# A minibinder against a plant phosphoribosyltransferase domain

The target is a phosphoribosyltransferase domain-containing protein from a flowering plant (Mesangiospermae), and the sequence used here may be a single domain of it. The binding site consists of loops and neighboring helices, where nonpolar side chains lie among charged ones.

Target sequence: MPDLERFYFSDNVLPLFETGIPLLKQRLDQLPDAEKIVVAFPDDGAWKRFHKQLDHFPTVVCAKVREGDKRIVRLKEGNPAGCHVVIVDDLVQSGGTLIECQKVLAAHGAVKVSAYVTHAVFPKASYERFTHKNDGSEKAFSYFWITDSCPRTVKAIANRAPFEVLSLAGSIADALQI

Starting binder, 69 residues in three helices: MSFRELFHRFIFLLRYFARNKLTESERRELYREMLEALKEMKKAFKEEYGEDPSFVEFLMEVLEAVFSR

This is the structural model for those sequences.
């Protein structure tokens, strides 16, 4: 096991969730449509946490607004039309907000939608909501990037499209060069 | 508090620990606050989903590793 303690908790240690963004940026540079990438934040909180690290990308911001008794995702800022939109957040539970964001982005002209979350919890096998099926059904997410911060999730989604794991453990080991 | 709100509180406390030099007394107090946040996260997750969260167990392992000598 890499020495996670030294990485996360010294005075000079980067915050845990920030180590995932450099990995994401490397992966995005490898995509054939890298020049069409726009980053989307599902709410102002995600924007506040990540926008500086991703400020070289055009930005879209979504928001949950109250309509009656419901909270509805709406496009607040930015233009996803014609783009490969990558939704960025730090945590996913069952994934409902990400699905709602994808629908809003596609409705505003996004040609591809992908997601990055640092920590993927996915209770009750909710990753199945995103898994590509070989039955002709819609593939709403082209890529779904997670880190290895939740080992049970990593095991569950192994080699299942659209999931790809951006390894924090491997990144820490590389940085240590031990 | 929701699971997400408790998670963000835990991350805030973790960042506070990483960015400040703490006395022994302050370290013990922060440990207790972070542990309590994790216990609340576990409870909220169990209430909402009816299962124990392996993600919170991982965070507890991180907390113990950070505060052990």
């Amino acid at each position: 096991m890499p020495d996670l303690e030294r990485f996360y908790f010294s005075d000079n240690v980067l915050p845990l969730f920030e180590t995932g963004i450099p990995l994401l940026k490397q992966r995005l540079d490898q995509l054939p449509d890298a020049e069409k990438i726009v980053v989307a934040f599902p709410d102002d909180g995600a924007w506040k946490r990540f926008h500086k690290q991703l400020d070289h990308f055009p930005t879209v911001v979504c928001a949950k607004v109250r309509e009656g008794d419901k909270r509805i995702v709406r496009l607040k800022e930015g233009n996803p039309a014609g783009c490969h939109v990558v939704i960025v957040d730090d945590l996913v539970q069952s994934g409902g907000t990400l699905i709602e964001c994808q629908k809003v982005l596609a409705a505003h002209g996004a040609v591809k939608v992908s997601a990055y979350v640092t920590h993927a919890v996915f209770p009750k096998a909710s990753y199945e909501r995103f898994t590509h099926k070989n039955d002709g059904s819609e593939k709403a997410f082209s890529y779904f990037w997670i880190t290895d911060s939740c080992p049970r999730t990593v095991k569950a989604i192994a080699n299942r499209a659209p999931f790809e794991v951006l390894s924090l453990a491997g990144s820490i080991a590389d940085a240590l060069q031990i | 508090m929701s699971f997400r709100e408790l998670f963000h509180r835990f991350i805030f406390l973790l960042r506070y620990f990483a960015r400040n030099k703490l006395t022994e007394s302050e370290r013990r107090e922060l440990y207790r606050e972070m542990l309590e946040a994790l216990k609340e996260m576990k409870k909220a997750f169990k209430e909402e989903y009816g299962e124990d969260p392996s993600f919170v167990e991982f965070l507890m392992e991180v907390l113990e590793a950070v505060f052990s000598r």

Every structure and effect described here is computed by structure prediction, and none is measured. Each variant is made from the best design so far, the incumbent, and compared with it.

## The aromatic face and its margins

Should the binder carry tyrosine in place of Phe7, its predicted affinity holds about steady. In helix 1, Phe7 rests against target Leu91 and His119. Tyrosine keeps both, reaches target Asp90 and hydrogen bonds to the histidine as the pose shifts. The new bond may only repay the cost of removing water from the hydroxyl. Phe7 stays.

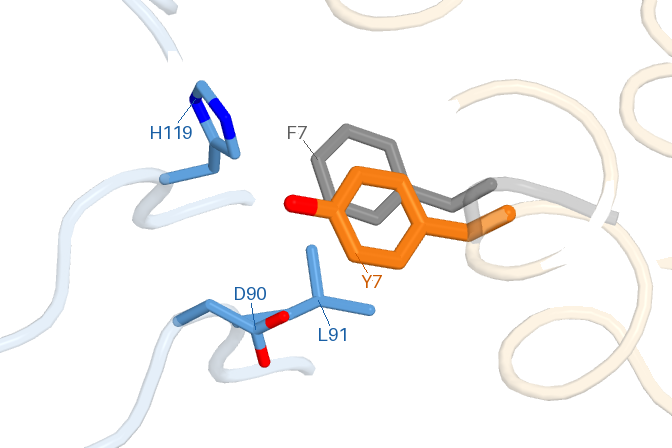
Tyrosine (orange) in place of Phe7 (gray), with target Asp90, Leu91 and His119 (blue). The close-ups each come from a single predicted structure, whose polar contacts are dashed; some don't hold up in repeat predictions, and the text doesn't count them.

Lysine in place of Arg15, together with aspartate in place of Phe55, brings a predicted loss in complex formation. Arg15, in helix 1, touches target Pro15 and forms a salt bridge with target Glu18, while Phe55, in helix 3, covers target His119, Val121 and Cys150. The variant cannot be placed reliably. Burying a carboxylate on that largely nonpolar patch is a plausible cost, but neither mutation is tested alone.

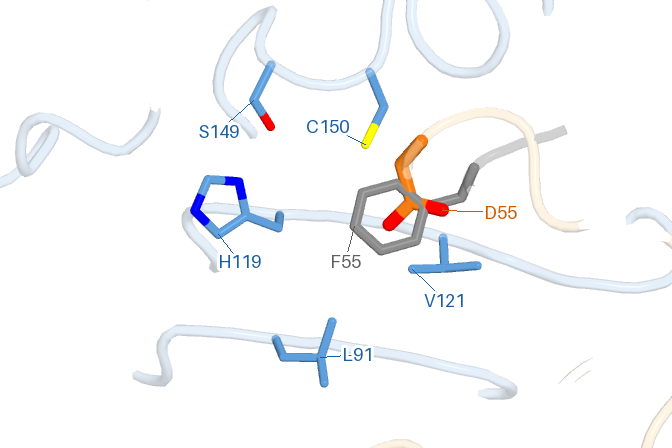
Aspartate in place of Phe55, with target Leu91, His119, Val121, Ser149 and Cys150.

Leucine in place of Phe45 and serine in place of Ala65, when put into the incumbent, shift modelled binding unfavorably. Phe45 extends from helix 2 onto target Val121 and Pro123, whereas Ala65 has no lasting partner. Leucine may cover that surface less well, though this double variant yields no dependable structure to check.

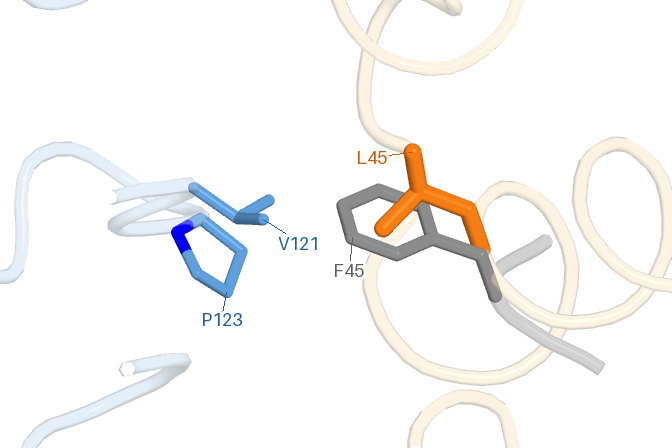
Leucine in place of Phe45, with target Val121 and Pro123.

With serine in place of Glu51, the binder's expected affinity falls sharply. Glu51 sits in the loop after helix 2 and leans on target Pro123. Serine may be too short to do so, but the variant's placement is uncertain, and that contact alone hardly explains so large a loss.

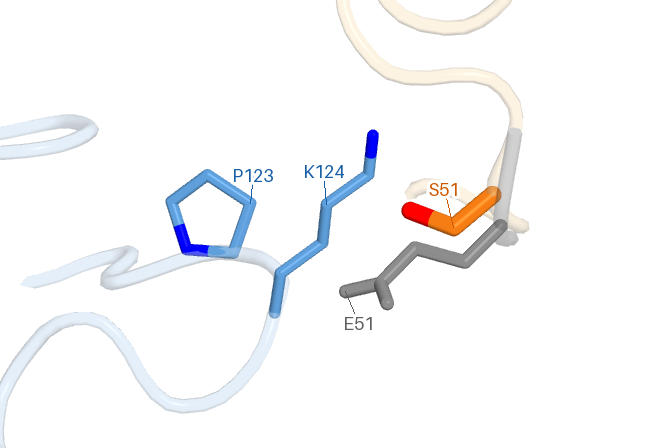
Serine in place of Glu51, with target Pro123 and Lys124.

Leucine in place of Ala65 makes no appreciable difference to predicted complex formation. Neither side chain, near the end of helix 3, engages the target steadily, so the added bulk apparently finds nothing to cover. The starting design remains the incumbent.

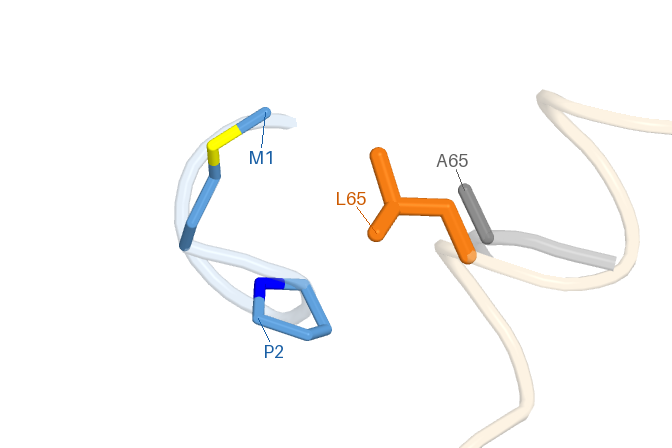
Leucine in place of Ala65, with target Met1 and Pro2.

## Helix 1 and the target's acidic loop

Glutamine in place of Phe3 moves computed binding in an unfavorable direction. The ring lies against target Leu91 and Gln93. The new amide hydrogen bonds to target Gln93 but leaves the leucine, and in the altered pose binder Arg4 also stops packing there, while binder Ser54 parts from target Arg152. Nonpolar coverage seems worth more here than an added hydrogen bond.

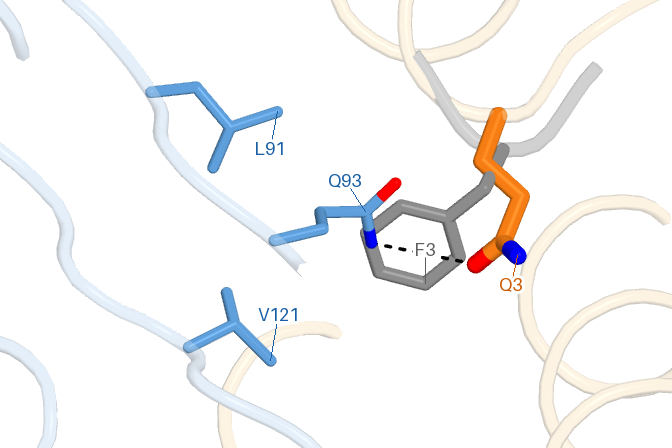
Glutamine in place of Phe3, with target Leu91, Gln93 and Val121.

Should the binder carry tyrosine in place of Arg4 and threonine in place of Glu48, its predicted affinity falls. Arg4 forms salt bridges with target Asp89 and Asp90 and hydrogen bonds to the backbone of target Leu91. Glu48, in helix 2, merely grazes target Gln93. Tyrosine cannot form those ion pairs, but with paired mutations and no trustworthy pose, the cause stays open.

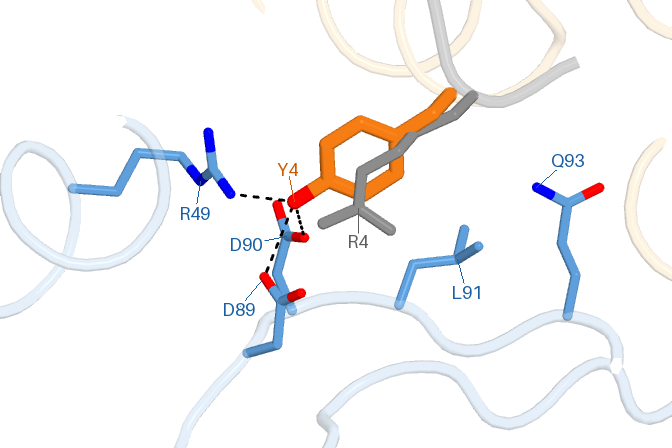
Tyrosine in place of Arg4, with target Arg49, Asp89, Asp90, Leu91 and Gln93.

Glutamate in place of Arg4 has almost no consequence for modelled complex formation. The pose shifts, the salt bridges and backbone bond vanish, and glutamate sits near the like charge of target Asp89, still touching target Leu91. Relief of the repulsion between Arg4 and target Arg49 may compensate. Arg4 is retained, but lost salt bridges alone seem not to explain the preceding variant.

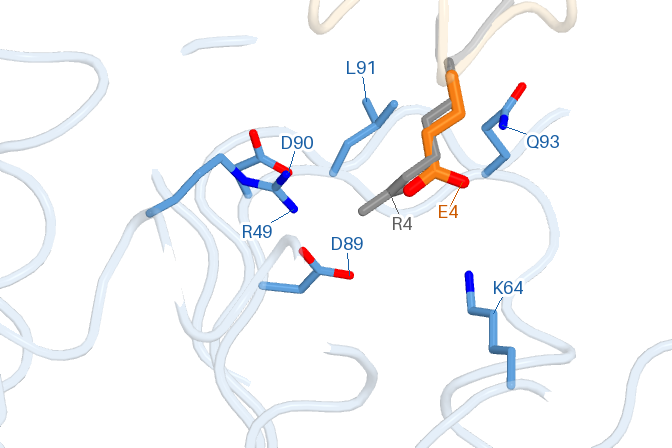
Glutamate in place of Arg4, with target Arg49, Lys64, Asp89, Asp90, Leu91 and Gln93.

## The start of helix 3 and the central patch

Aspartate in place of Ser54, when introduced into the incumbent, shifts predicted binding favorably. Serine simply touches target Arg152. With the pose adjusted, aspartate also hydrogen bonds to that residue's backbone and meets target Cys150, while binder Phe55 gains target Leu91. A short carboxylate is a good acceptor for a backbone amide, which probably helps. This variant becomes the incumbent.

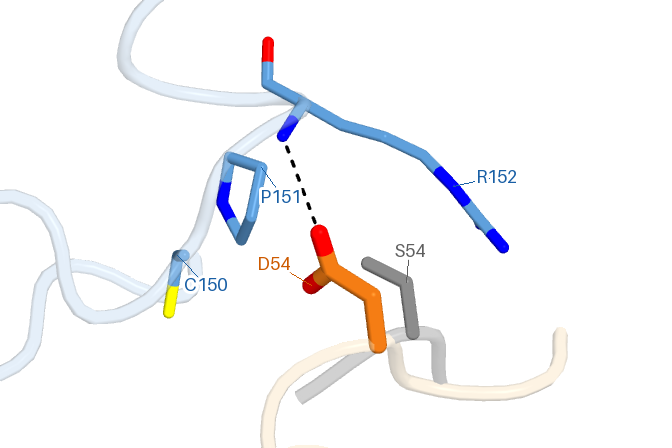
Aspartate in place of Ser54, with target Cys150, Pro151 and Arg152.

If the binder takes histidine in place of Phe3 and methionine in place of Tyr49, its computed affinity drops steeply. Tyr49, in helix 2, lies on target Pro123 and hydrogen bonds to target Gln93. Methionine lacks both ring and hydroxyl, and histidine offers target Leu91 a more polar face. Either could matter, and no reliable arrangement emerges to distinguish them.

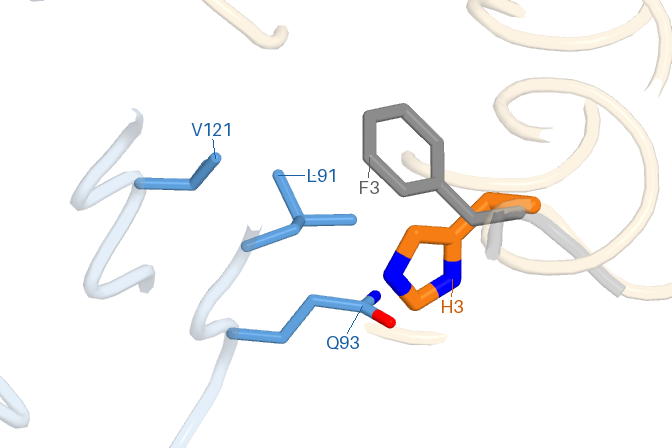
Histidine in place of Phe3, laid onto the earlier design's pose, with target Leu91, Gln93 and Val121.

Leucine in place of Phe55 brings a gain in predicted complex formation. It keeps target His119, Val121 and Cys150 and gives up target Leu91. The contacts do not explain the gain, although a smaller, branched side chain may fit more easily. Leu55 joins Asp54 in the incumbent.

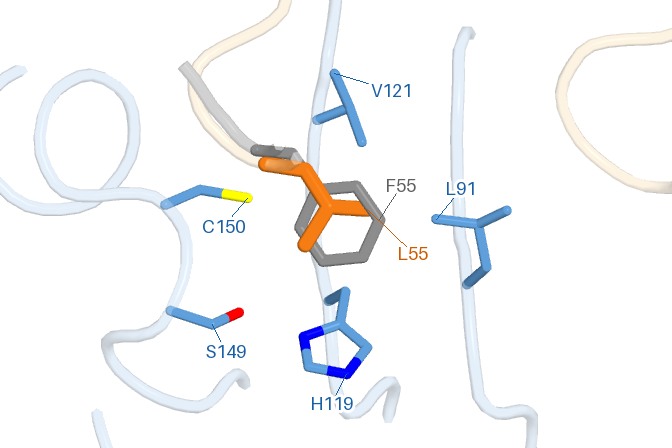
Leucine in place of Phe55, with target Leu91, His119, Val121, Ser149 and Cys150.

Tyrosine in place of Phe7, repeated in this new background, leaves modelled binding about where it was. Both rings contact target Asp90, Leu91 and His119. The hydroxyl again bonds to the histidine, while binder Tyr49 loses a backbone hydrogen bond with target Lys124. Phenylalanine is kept.

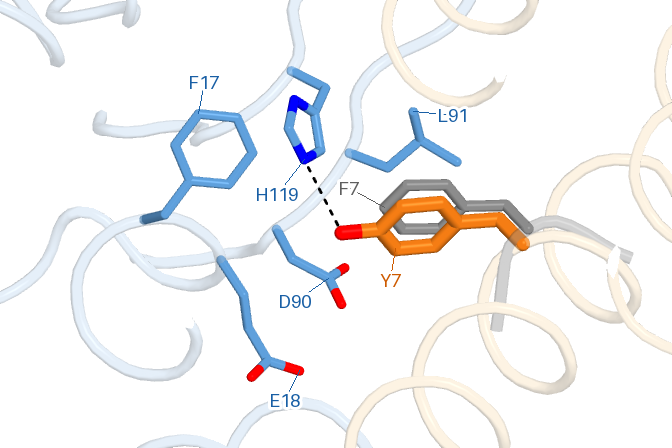
Tyrosine in place of Phe7, with target Phe17, Glu18, Asp90, Leu91 and His119.

## Around target Ser149 and Arg152

Should the binder carry tyrosine in place of Asp54, its expected affinity falls greatly. Aspartate nestles against target Cys150, Pro151 and Arg152. Tyrosine retains only the arginine, hydrogen bonding to it but no longer to its backbone, and binder Asp52 and Tyr49 lose contacts with target Arg152 and Lys124, respectively. A large neutral ring seems poorly suited to this corner.

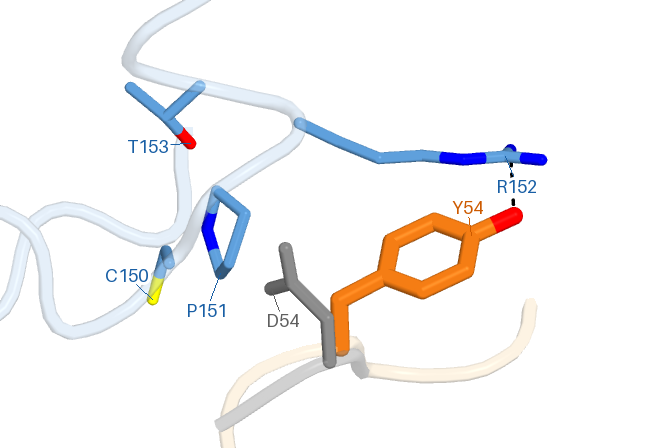
Tyrosine in place of Asp54, with target Cys150, Pro151, Arg152 and Thr153.

For phenylalanine in place of Leu55 with serine in place of Phe58, the computed consequence is a loss in complex formation. The pose moves, and the restored ring holds target Cys150 without the leucine's other partners, target His119 and Val121. Phe58, in helix 3, contacts target Leu16 and Ser149, whereas serine only brushes target Glu5. Reduced packing at either position may outweigh a new salt bridge from binder Asp54 to target Arg152.

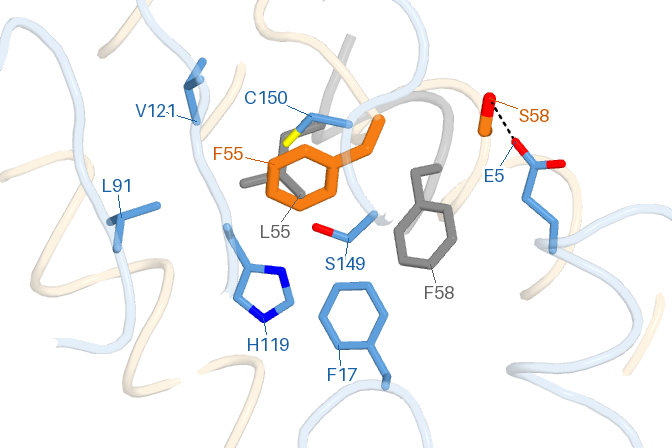
Phenylalanine in place of Leu55 and serine in place of Phe58, with target Glu5, Phe17, Leu91, His119, Val121, Ser149 and Cys150.

Threonine in place of Glu48 and glutamate in place of Pro53, added to the incumbent, shift predicted binding favorably. Position 48 loses its faint touch on target Gln93, and loop position 53 only skims target Val121 and Arg152, before and after. Elsewhere, binder Asp54 gains a salt bridge with target Arg152 and binder Phe58 reaches target His119 and Leu168, although binder Asp52 and Leu55 each give up a contact. The benefit may be indirect, and it cannot be assigned to either mutation. Both are kept.

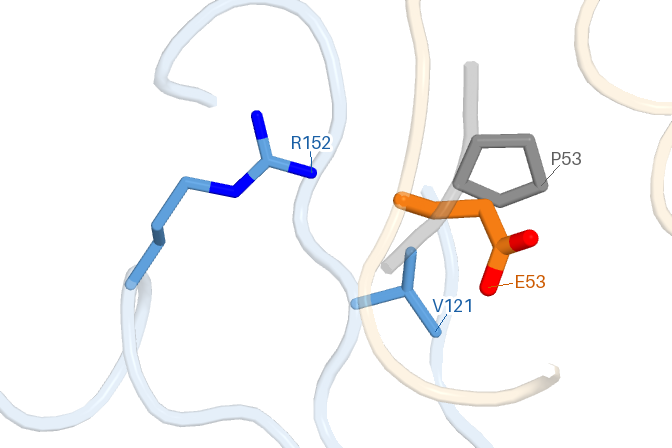
Glutamate in place of Pro53, with target Val121 and Arg152.

## The whole interface

The best design carries Thr48, Glu53, Asp54 and Leu55, and is predicted to bind far better than the starting one, with a confidently modelled interface.

Final sequence: MSFRELFHRFIFLLRYFARNKLTESERRELYREMLEALKEMKKAFKETYGEDEDLVEFLMEVLEAVFSR

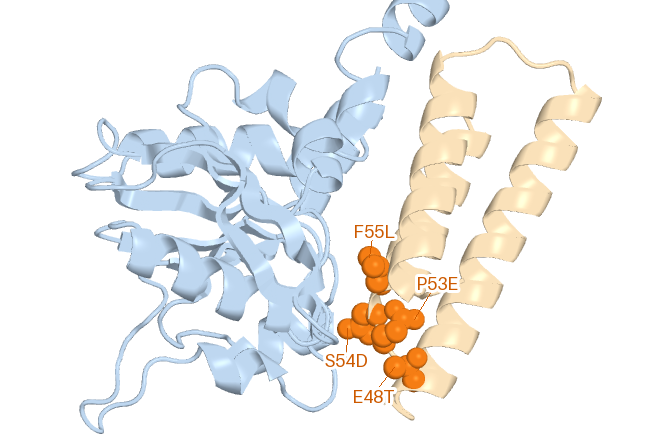
The final complex, with the target pale blue, the binder pale orange and side chains that differ from the start as orange spheres.

The predictions favor nonpolar cover for target Leu91, His119, Val121 and Pro123. On the binder, that means phenylalanine at 3, either phenylalanine or tyrosine at 7, and leucine over phenylalanine at 55. The rings at 45, 49 and 58 appear worth keeping, though the evidence comes only from paired mutations.

At the rim, the predictions favor acidic binder residues: aspartate at 54 for the backbone and charge of target Arg152, and glutamate at 51 beside target Pro123 and Lys124. Thr48 and Glu53 are favored as a pair, while charge reversal at 4 and extra bulk at 65 change little. The clearest things to avoid are a bulky ring at 54, a short serine at 51 and a polar amide in place of the ring at 3.